User: The target is autolysin from Clostridium: MITGWKSINKKWYFFDEEGNKKSGWIQDGTTWYYLDDSGVMKNGLIKDGEASYFTNVNGAIQTGWIKYGENLYYANLNGVVQTGLVNIDGQPYTFSESGQLMNESTLPIKEAFISNLNTNLN
The starting nanobody, numbered sequentially: EVQLVESGGGLVQAGGSLRLSCAASGFTSGIGIAYWYRQAPGKEREWVAAILFMDRTDYADSVKGRFTISRDNSKNTVYLQMNSLKPEDTAVYYCNVETEDRGGRIYDYWGQGTQVTVSS

A model of the two together, with the target as the first chain:
């Protein structure tokens, strides 16, 4: 009986303690992961209904400031990518409908506050 | 420039142990997911072990219980501890890493390989 994480041809799957292959959102330890309809762990930008999320290369949900591509994003404590006008640590930021930061030049964000995707795995 | 460099291979008697290292340099986001593969002469490259992160690992049946993959993120290094080695483990061992660039795209890289030879 297969349980836990399984790697097949560089795709990662998760099986519960009863051996069932999971799909959708799962929690393993303190970290959330998203598995598509085929059970494959997804990374990058995840759209689930009207909400968007980021997961890193290891599949782990991201929160806080996120650099992805040439753009900055912010995910709340539930991992939901923010859009529109958002107050973060007492400072106002404007994000596009796709979640991209639009007013960085007004309120520069120190690099120490931006999650390096790899460092969020620890 | 991005590089993966394996080390720690060599000649060992059957029943012995070796520890392989795969040091990553030039990675902006560090090591994401890591794998070990091996290729014996005249055979296709085969998967050996995978590590999603610190304690989420998987192994080929032929090495379960004998090999352990691990990683040290502070050194951007992946390891393969190989115990109870058999002549059938003789191969070139390759490190393979999936990582993110600064734009968030996923790339995979291969090392040059390190030879492991297990004498009977």
């Amino acid at each position: 009986m297969i349980t836990g994480w399984k790697s097949i041809n560089k795709k990662w799957y998760f099986f519960d303690e009863e051996g069932n292959k999971k799909s959708g959102w799962i929690q393993d330890g303190t970290t959330w992961y998203y598995l598509d309809d085929s059970g494959v762990m997804k990374n990058g930008l995840i759209k689930d209904g009207e909400a968007s999320y980021f997961t890193n290369v290891n599949g782990a949900i991201q929160t806080g400031w996120i650099k992805y591509g040439e753009n900055l994003y912010y995910a709340n404590l539930n991992g939901v990518v923010q859009t529109g006008l958002v107050n973060i640590d007492g400072q106002p930021y404007t994000f596009s409908e796709s979640g991209q930061l639009m007013n960085e030049s007004t309120l520069p964000i120190k690099e120490a506050f931006i999650s390096n995707l790899n460092t969020n795995l620890n | 420039e991005v590089q993966l460099v394996e080390s720690g291979g060599g000649l060992v008697q059957a029943g012995g142990s070796l520890r392989l290292s795969c040091a990553a340099s030039g990675f902006t986001s560090g090591i994401g997911i890591a794998y070990w593969y091996r290729q014996a002469p005249g055979k296709e490259r085969e998967w050996v072990a995978a590590i999603l992160f610190m304690d989420r690992t998987d192994y080929a049946d032929s090495v379960k219980g004998r090999f352990t993959i691990s990683r040290d993120n502070s050194k951007n290094t992946v390891y393969l501890q190989m115990n109870s080695l058999k002549p059938e483990d003789t191969a070139v061992y390759y490190c393979n890493v999936e990582t993110e660039d600064r734009g968030g795209r996923i790339y995979d890289y291969w090392g040059q390989g390190t030879q492991v030879t297990v004498s009977s």

Model: Every structure and change in binding here is computed, not measured.

User: Does Tyr35Arg with Phe53Arg in the binder raise, lower or preserve binding?

Model: It sharply lowers predicted binding. Tyr35 rests on target Lys10 and hydrogen-bonds to target Trp12, while Phe53 meets target Tyr33. The variant has no reliable pose. Positive charge beside Lys10 may hurt, but neither mutation is isolated.

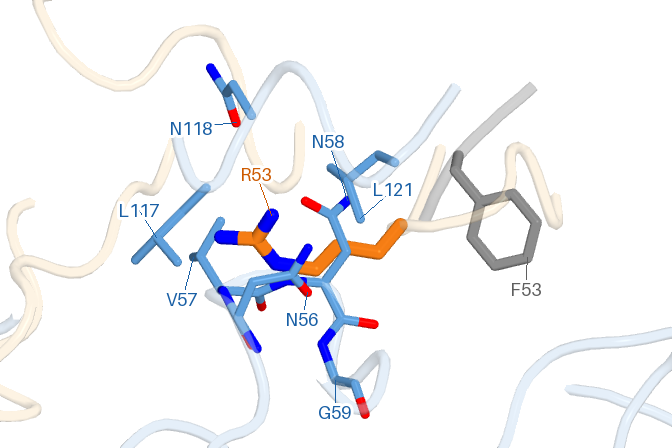
Phe53Arg on the earlier pose near target Asn58 and Leu121, with the old side chain gray, the new orange and target residues blue. These views use one predicted model apiece and draw its polar contacts as dashes; the text counts only contacts that most of the models share.

User: Does Asp58His with Ile106Tyr weaken the interaction?

Model: Yes, the predicted interaction is far weaker. Asp58 forms a salt bridge with target Lys6 and hydrogen-bonds to target Ser7's backbone; Ile106 lies against target Asn43 and Val57. The replacements cannot be placed confidently.

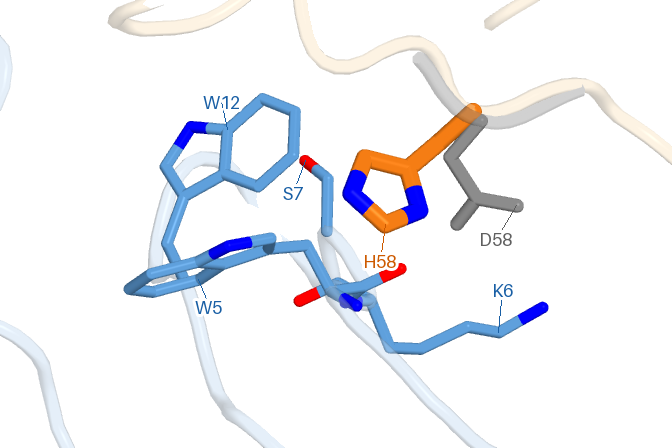
Asp58His on the earlier pose, near target Lys6 and Ser7.

User: True or false: Asp58Gln alone costs binding.

Model: True, a large loss is predicted, with no dependable pose. Glutamine can still hydrogen-bond but is longer and neutral, suggesting that the charge pairing with target Lys6 matters.

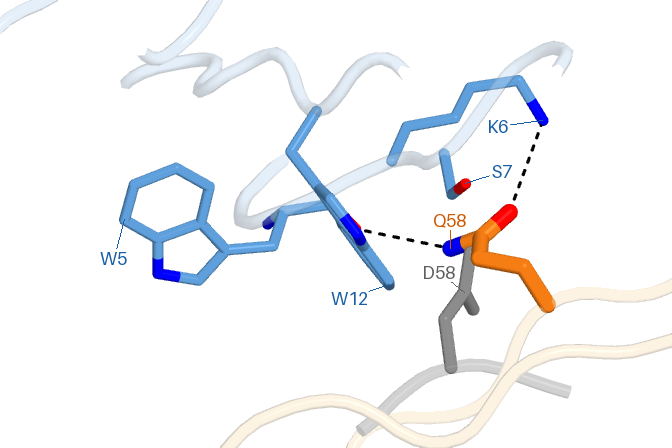
Asp58Gln beside target Lys6 and Ser7.

User: What does Ile106Asn do to the strength of the complex?

Model: It weakens the modelled complex and leaves the pose uncertain. A polar amide probably covers target Val57 less well than hydrophobic isoleucine does.

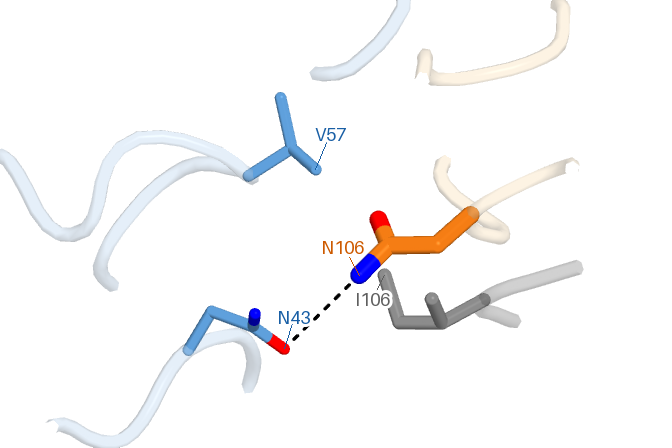
Ile106Asn beside target Asn43 and Val57.

User: Does Gly32Pro with Ile106Pro raise, lower or preserve binding?

Model: It lowers predicted binding, and no clear pose emerges. Gly32's backbone hydrogen-bonds to target Asn58, and Ile106 covers target Val57. Proline restricts the backbone and could distort either loop.

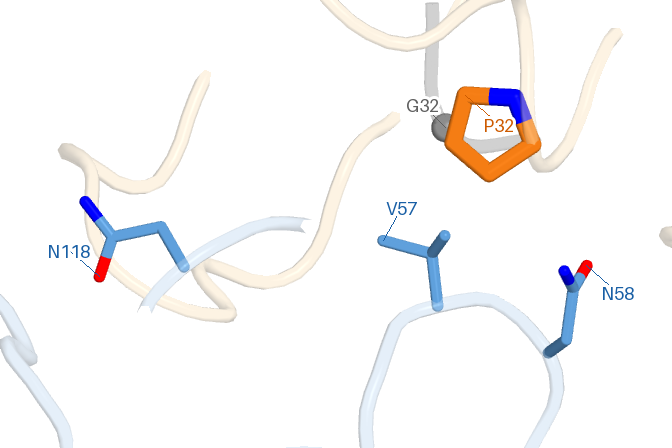
Gly32Pro near target Val57, Asn58 and Asn118.

User: Does Leu52Ile with Phe53Ile weaken the interaction?

Model: Yes, the computed interaction weakens. Leu52 sits against target Trp5, Trp12, Met41 and Asn58, and Phe53 against target Tyr33. Branching closer to the backbone may fit CDR2 poorly, though there is no trustworthy pose to confirm it.

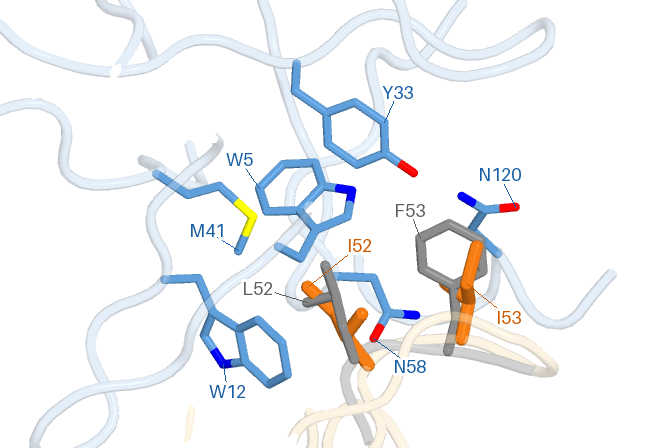
Leu52Ile and Phe53Ile near target Trp5, Trp12 and Tyr33.

User: True or false: Thr28Ser with Ser29Leu costs binding.

Model: False; predicted binding improves, and this becomes the incumbent. In CDR1, Ser28 gains contact with target Asn122, while Leu29 has no steady partner. The pose shifts: binder Ile31 meets target Val57 and forms a backbone hydrogen bond to target Asn58, replacing those from binder Gly32 and Leu52. The gain may come from this rearrangement.

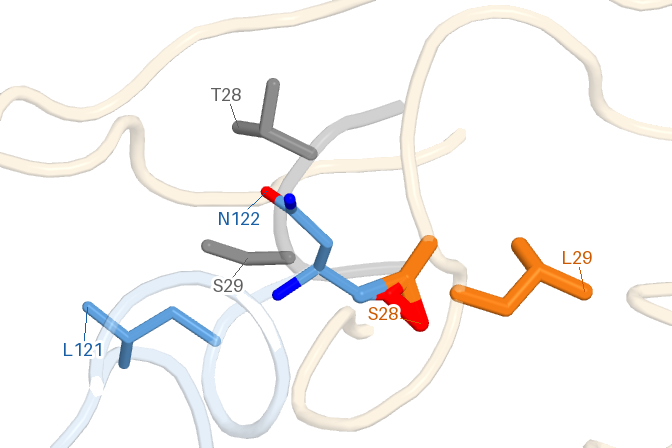
Thr28Ser and Ser29Leu near target Leu121 and Asn122, with the old binder laid onto the new pose.

User: What does Thr99Asn do to the strength of the complex?

Model: It is predicted to weaken it. Both side chains at this CDR3 position only graze target Val57, so the contacts do not explain the loss.

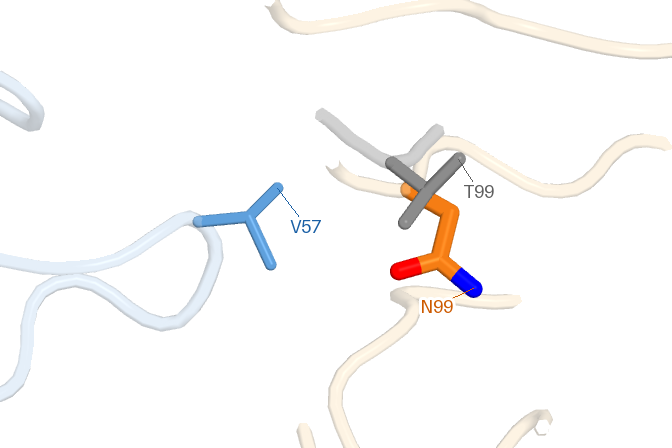
Thr99Asn near target Val57.

User: Does Leu52Met with Met54His raise, lower or preserve binding?

Model: It lowers expected binding. Met52 keeps target Trp12, Met41 and Asn58 but loses Trp5, while binder Phe53 gains a backbone hydrogen bond to Asn58. Position 54 has no lasting contact either way. Losing Trp5 may matter, but either mutation could be responsible.

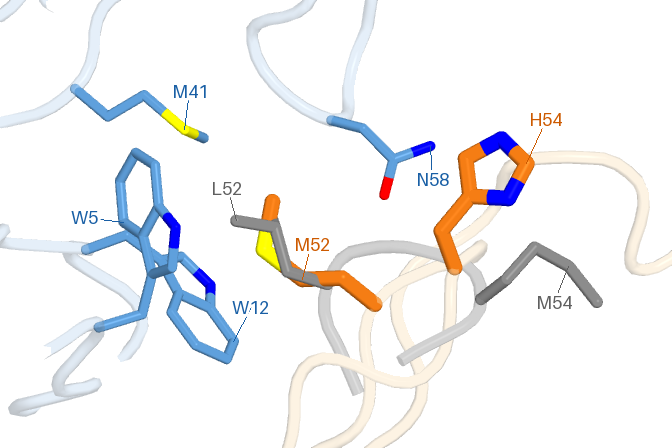
Leu52Met and Met54His with target Trp5, Trp12, Met41 and Asn58.

User: Does Leu29Arg with Leu52Met weaken the interaction?

Model: No, the modelled interaction tightens, and both mutations join the incumbent. Unlike leucine, Arg29 engages the target's C-terminal stretch, hydrogen-bonding to Asn116, Thr119 and Leu121. Met52 keeps leucine's partners, including target Trp5. Binder Arg102 also gains target Leu117, while binder Ile31 releases target Val57 and Asn58. Arginine's long, polar side chain plausibly helps, though this step does not isolate it.

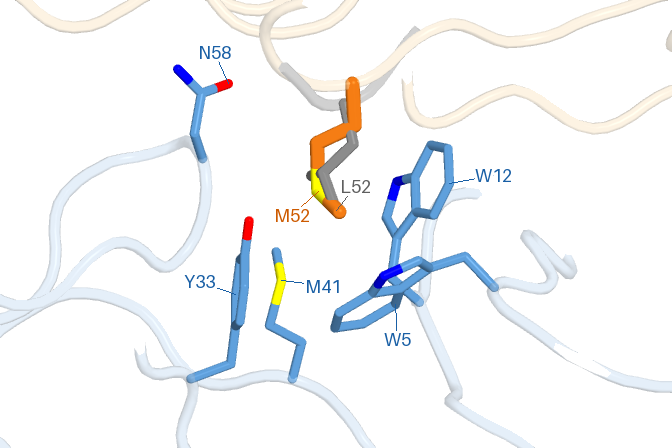
Leu52Met among target Trp5, Trp12, Tyr33 and Met41.

User: True or false: Gly32Phe costs binding.

Model: True, predicted binding falls steeply, without a convincing pose. Gly32 just brushes target Val57, Asn58 and Leu121. A ring may not fit there, or CDR1 may need glycine's flexibility.

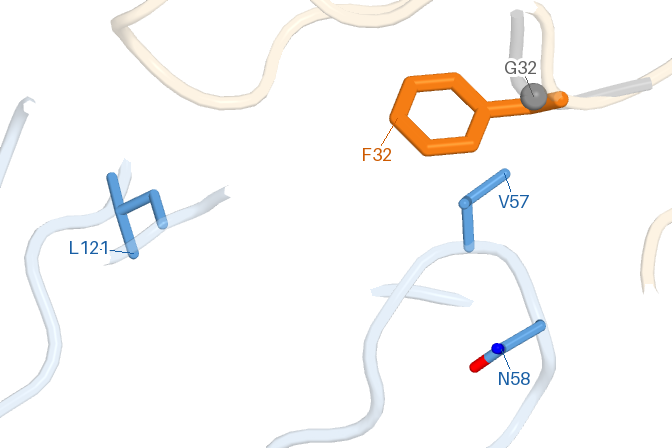
Gly32Phe near target Val57, Asn58 and Leu121.

User: What does Ile106Phe do to the strength of the complex?

Model: It strengthens the predicted complex, giving a new incumbent. Phe106 keeps target Asn43 and Val57 and adds Gly44 and Asn56, so a broad nonpolar ring seems to cover this patch better. Elsewhere, binder Met52 trades target Met41 and Asn58 for Tyr33. The similar Ile106Tyr comes paired with Asp58His, which could account for that earlier loss.

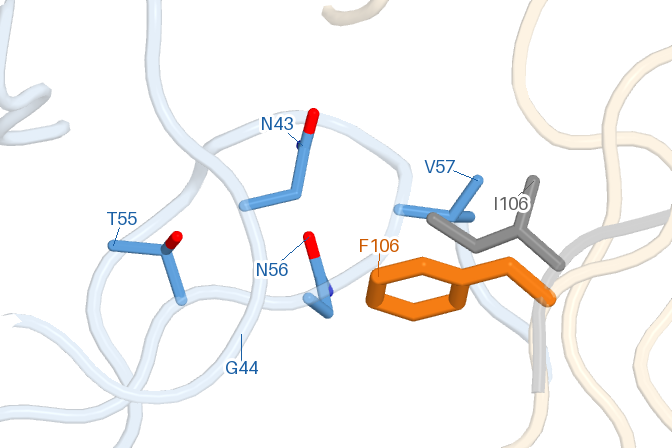
Ile106Phe against target Asn43, Gly44, Asn56 and Val57.

User: Does Glu98Asp with Arg102Ser raise, lower or preserve binding?

Model: It lowers computed binding. Asp98 gains a salt bridge with target Lys10, but binder Tyr37 loses that lysine, and binder Arg29 loses its bond to target Thr119's backbone. Position 102 touches the target only lightly before and after. The new charge pair apparently fails to offset the other changes.

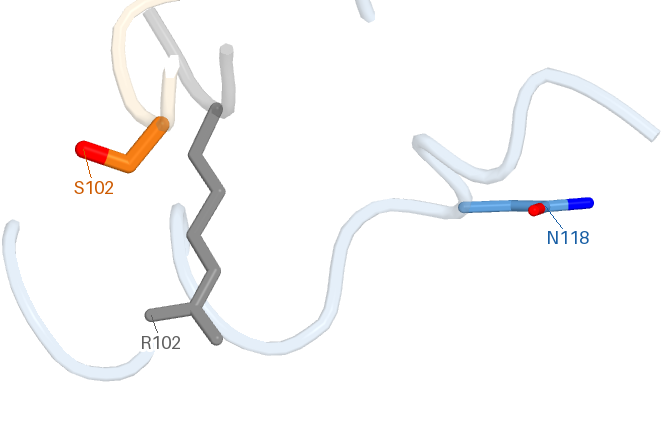
Arg102Ser near target Asn118.

User: Does Glu100Gln with Arg102Ser weaken the interaction?

Model: Yes, it is predicted to weaken greatly. Gln100 retains glutamate's contacts with target Asn56, Val57 and Leu121, so local contacts offer little explanation. Farther away, binder Met52, Phe53 and Arg71 lose target Tyr33, Thr31 and Asn122, respectively, although other contacts form.

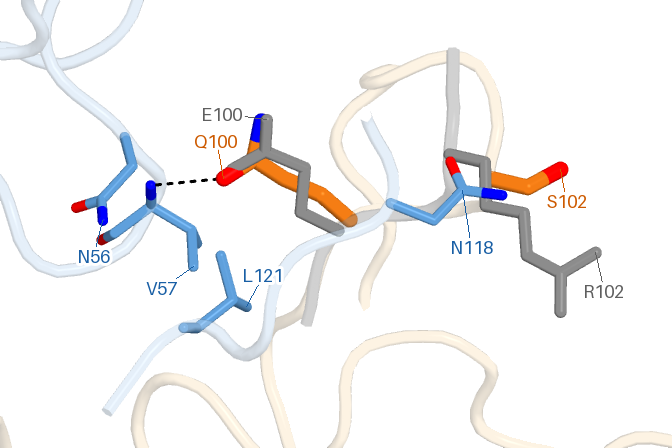
Glu100Gln and Arg102Ser near target Asn56, Val57, Asn118 and Leu121.

User: True or false: Arg102Ser with Phe106Val costs binding.

Model: True, much predicted binding is lost. Of the ring's partners, Val106 keeps only target Val57, and CDR1 loses contacts with the target's C-terminal stretch. Valine is probably too small, but Arg102Ser may contribute, as it also appears in the two preceding steps.

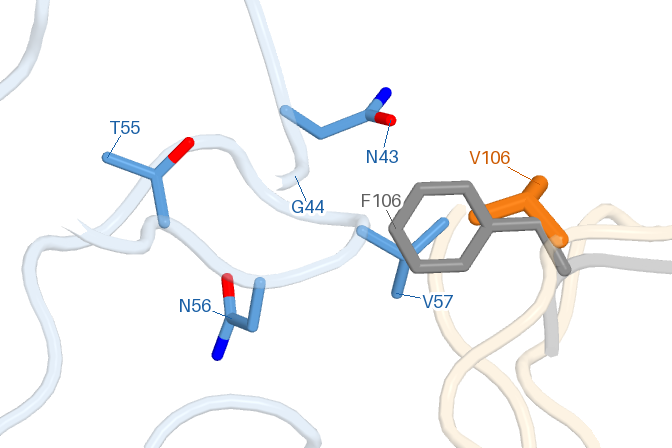
Phe106Val near target Asn43, Gly44, Asn56 and Val57.

User: What does Arg105Met do to the strength of the complex?

Model: Nothing notable is predicted, so the incumbent stays. Arg105 merely skims target Glu70 and Met105 has no steady partner, suggesting a peripheral position. Binder Arg29 and Arg102 gain contacts with target Asn118 without evident benefit.

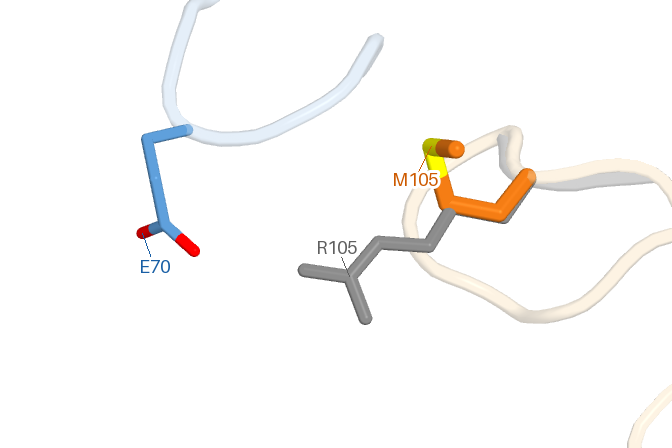
Arg105Met near target Glu70.

User: Which design is best overall?

Model: The incumbent carrying Thr28Ser, Ser29Arg, Leu52Met and Ile106Phe: EVQLVESGGGLVQAGGSLRLSCAASGFSRGIGIAYWYRQAPGKEREWVAAIMFMDRTDYADSVKGRFTISRDNSKNTVYLQMNSLKPEDTAVYYCNVETEDRGGRFYDYWGQGTQVTVSS

It is predicted to bind far better than the starting nanobody, with moderate confidence in its interface.

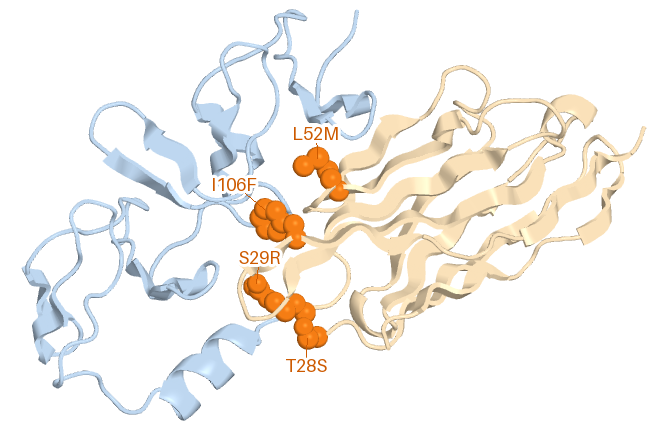
The final complex, with the target pale blue, the binder pale orange and the mutated side chains as orange spheres.

User: What does this target want from a binder?

Model: The predictions favor a large nonpolar ring at binder position 106, over target Asn43, Gly44, Asn56 and Val57, along with aspartate at 58 facing target Lys6 and glycine at 32. Single mutations support each choice. Ser28, Arg29 reaching the target's C-terminal stretch, and Met52 against target Trp5, Trp12 and Tyr33 are supported only in combinations.

The favored model also surrounds target Lys10 with binder Tyr35, Tyr37, Asn96 and acidic Asp108, sets aromatic Phe53 against target Thr31 and Asn58, and bonds Glu100 to target Val57's backbone.

The predictions disfavor glutamine at binder position 58, bulk at 32, and asparagine at 99 or 106. Paired mutations also caution, less specifically, against prolines at 32 and 106, shrinking Phe106, and replacing Tyr35, Phe53, Glu100 or Arg102.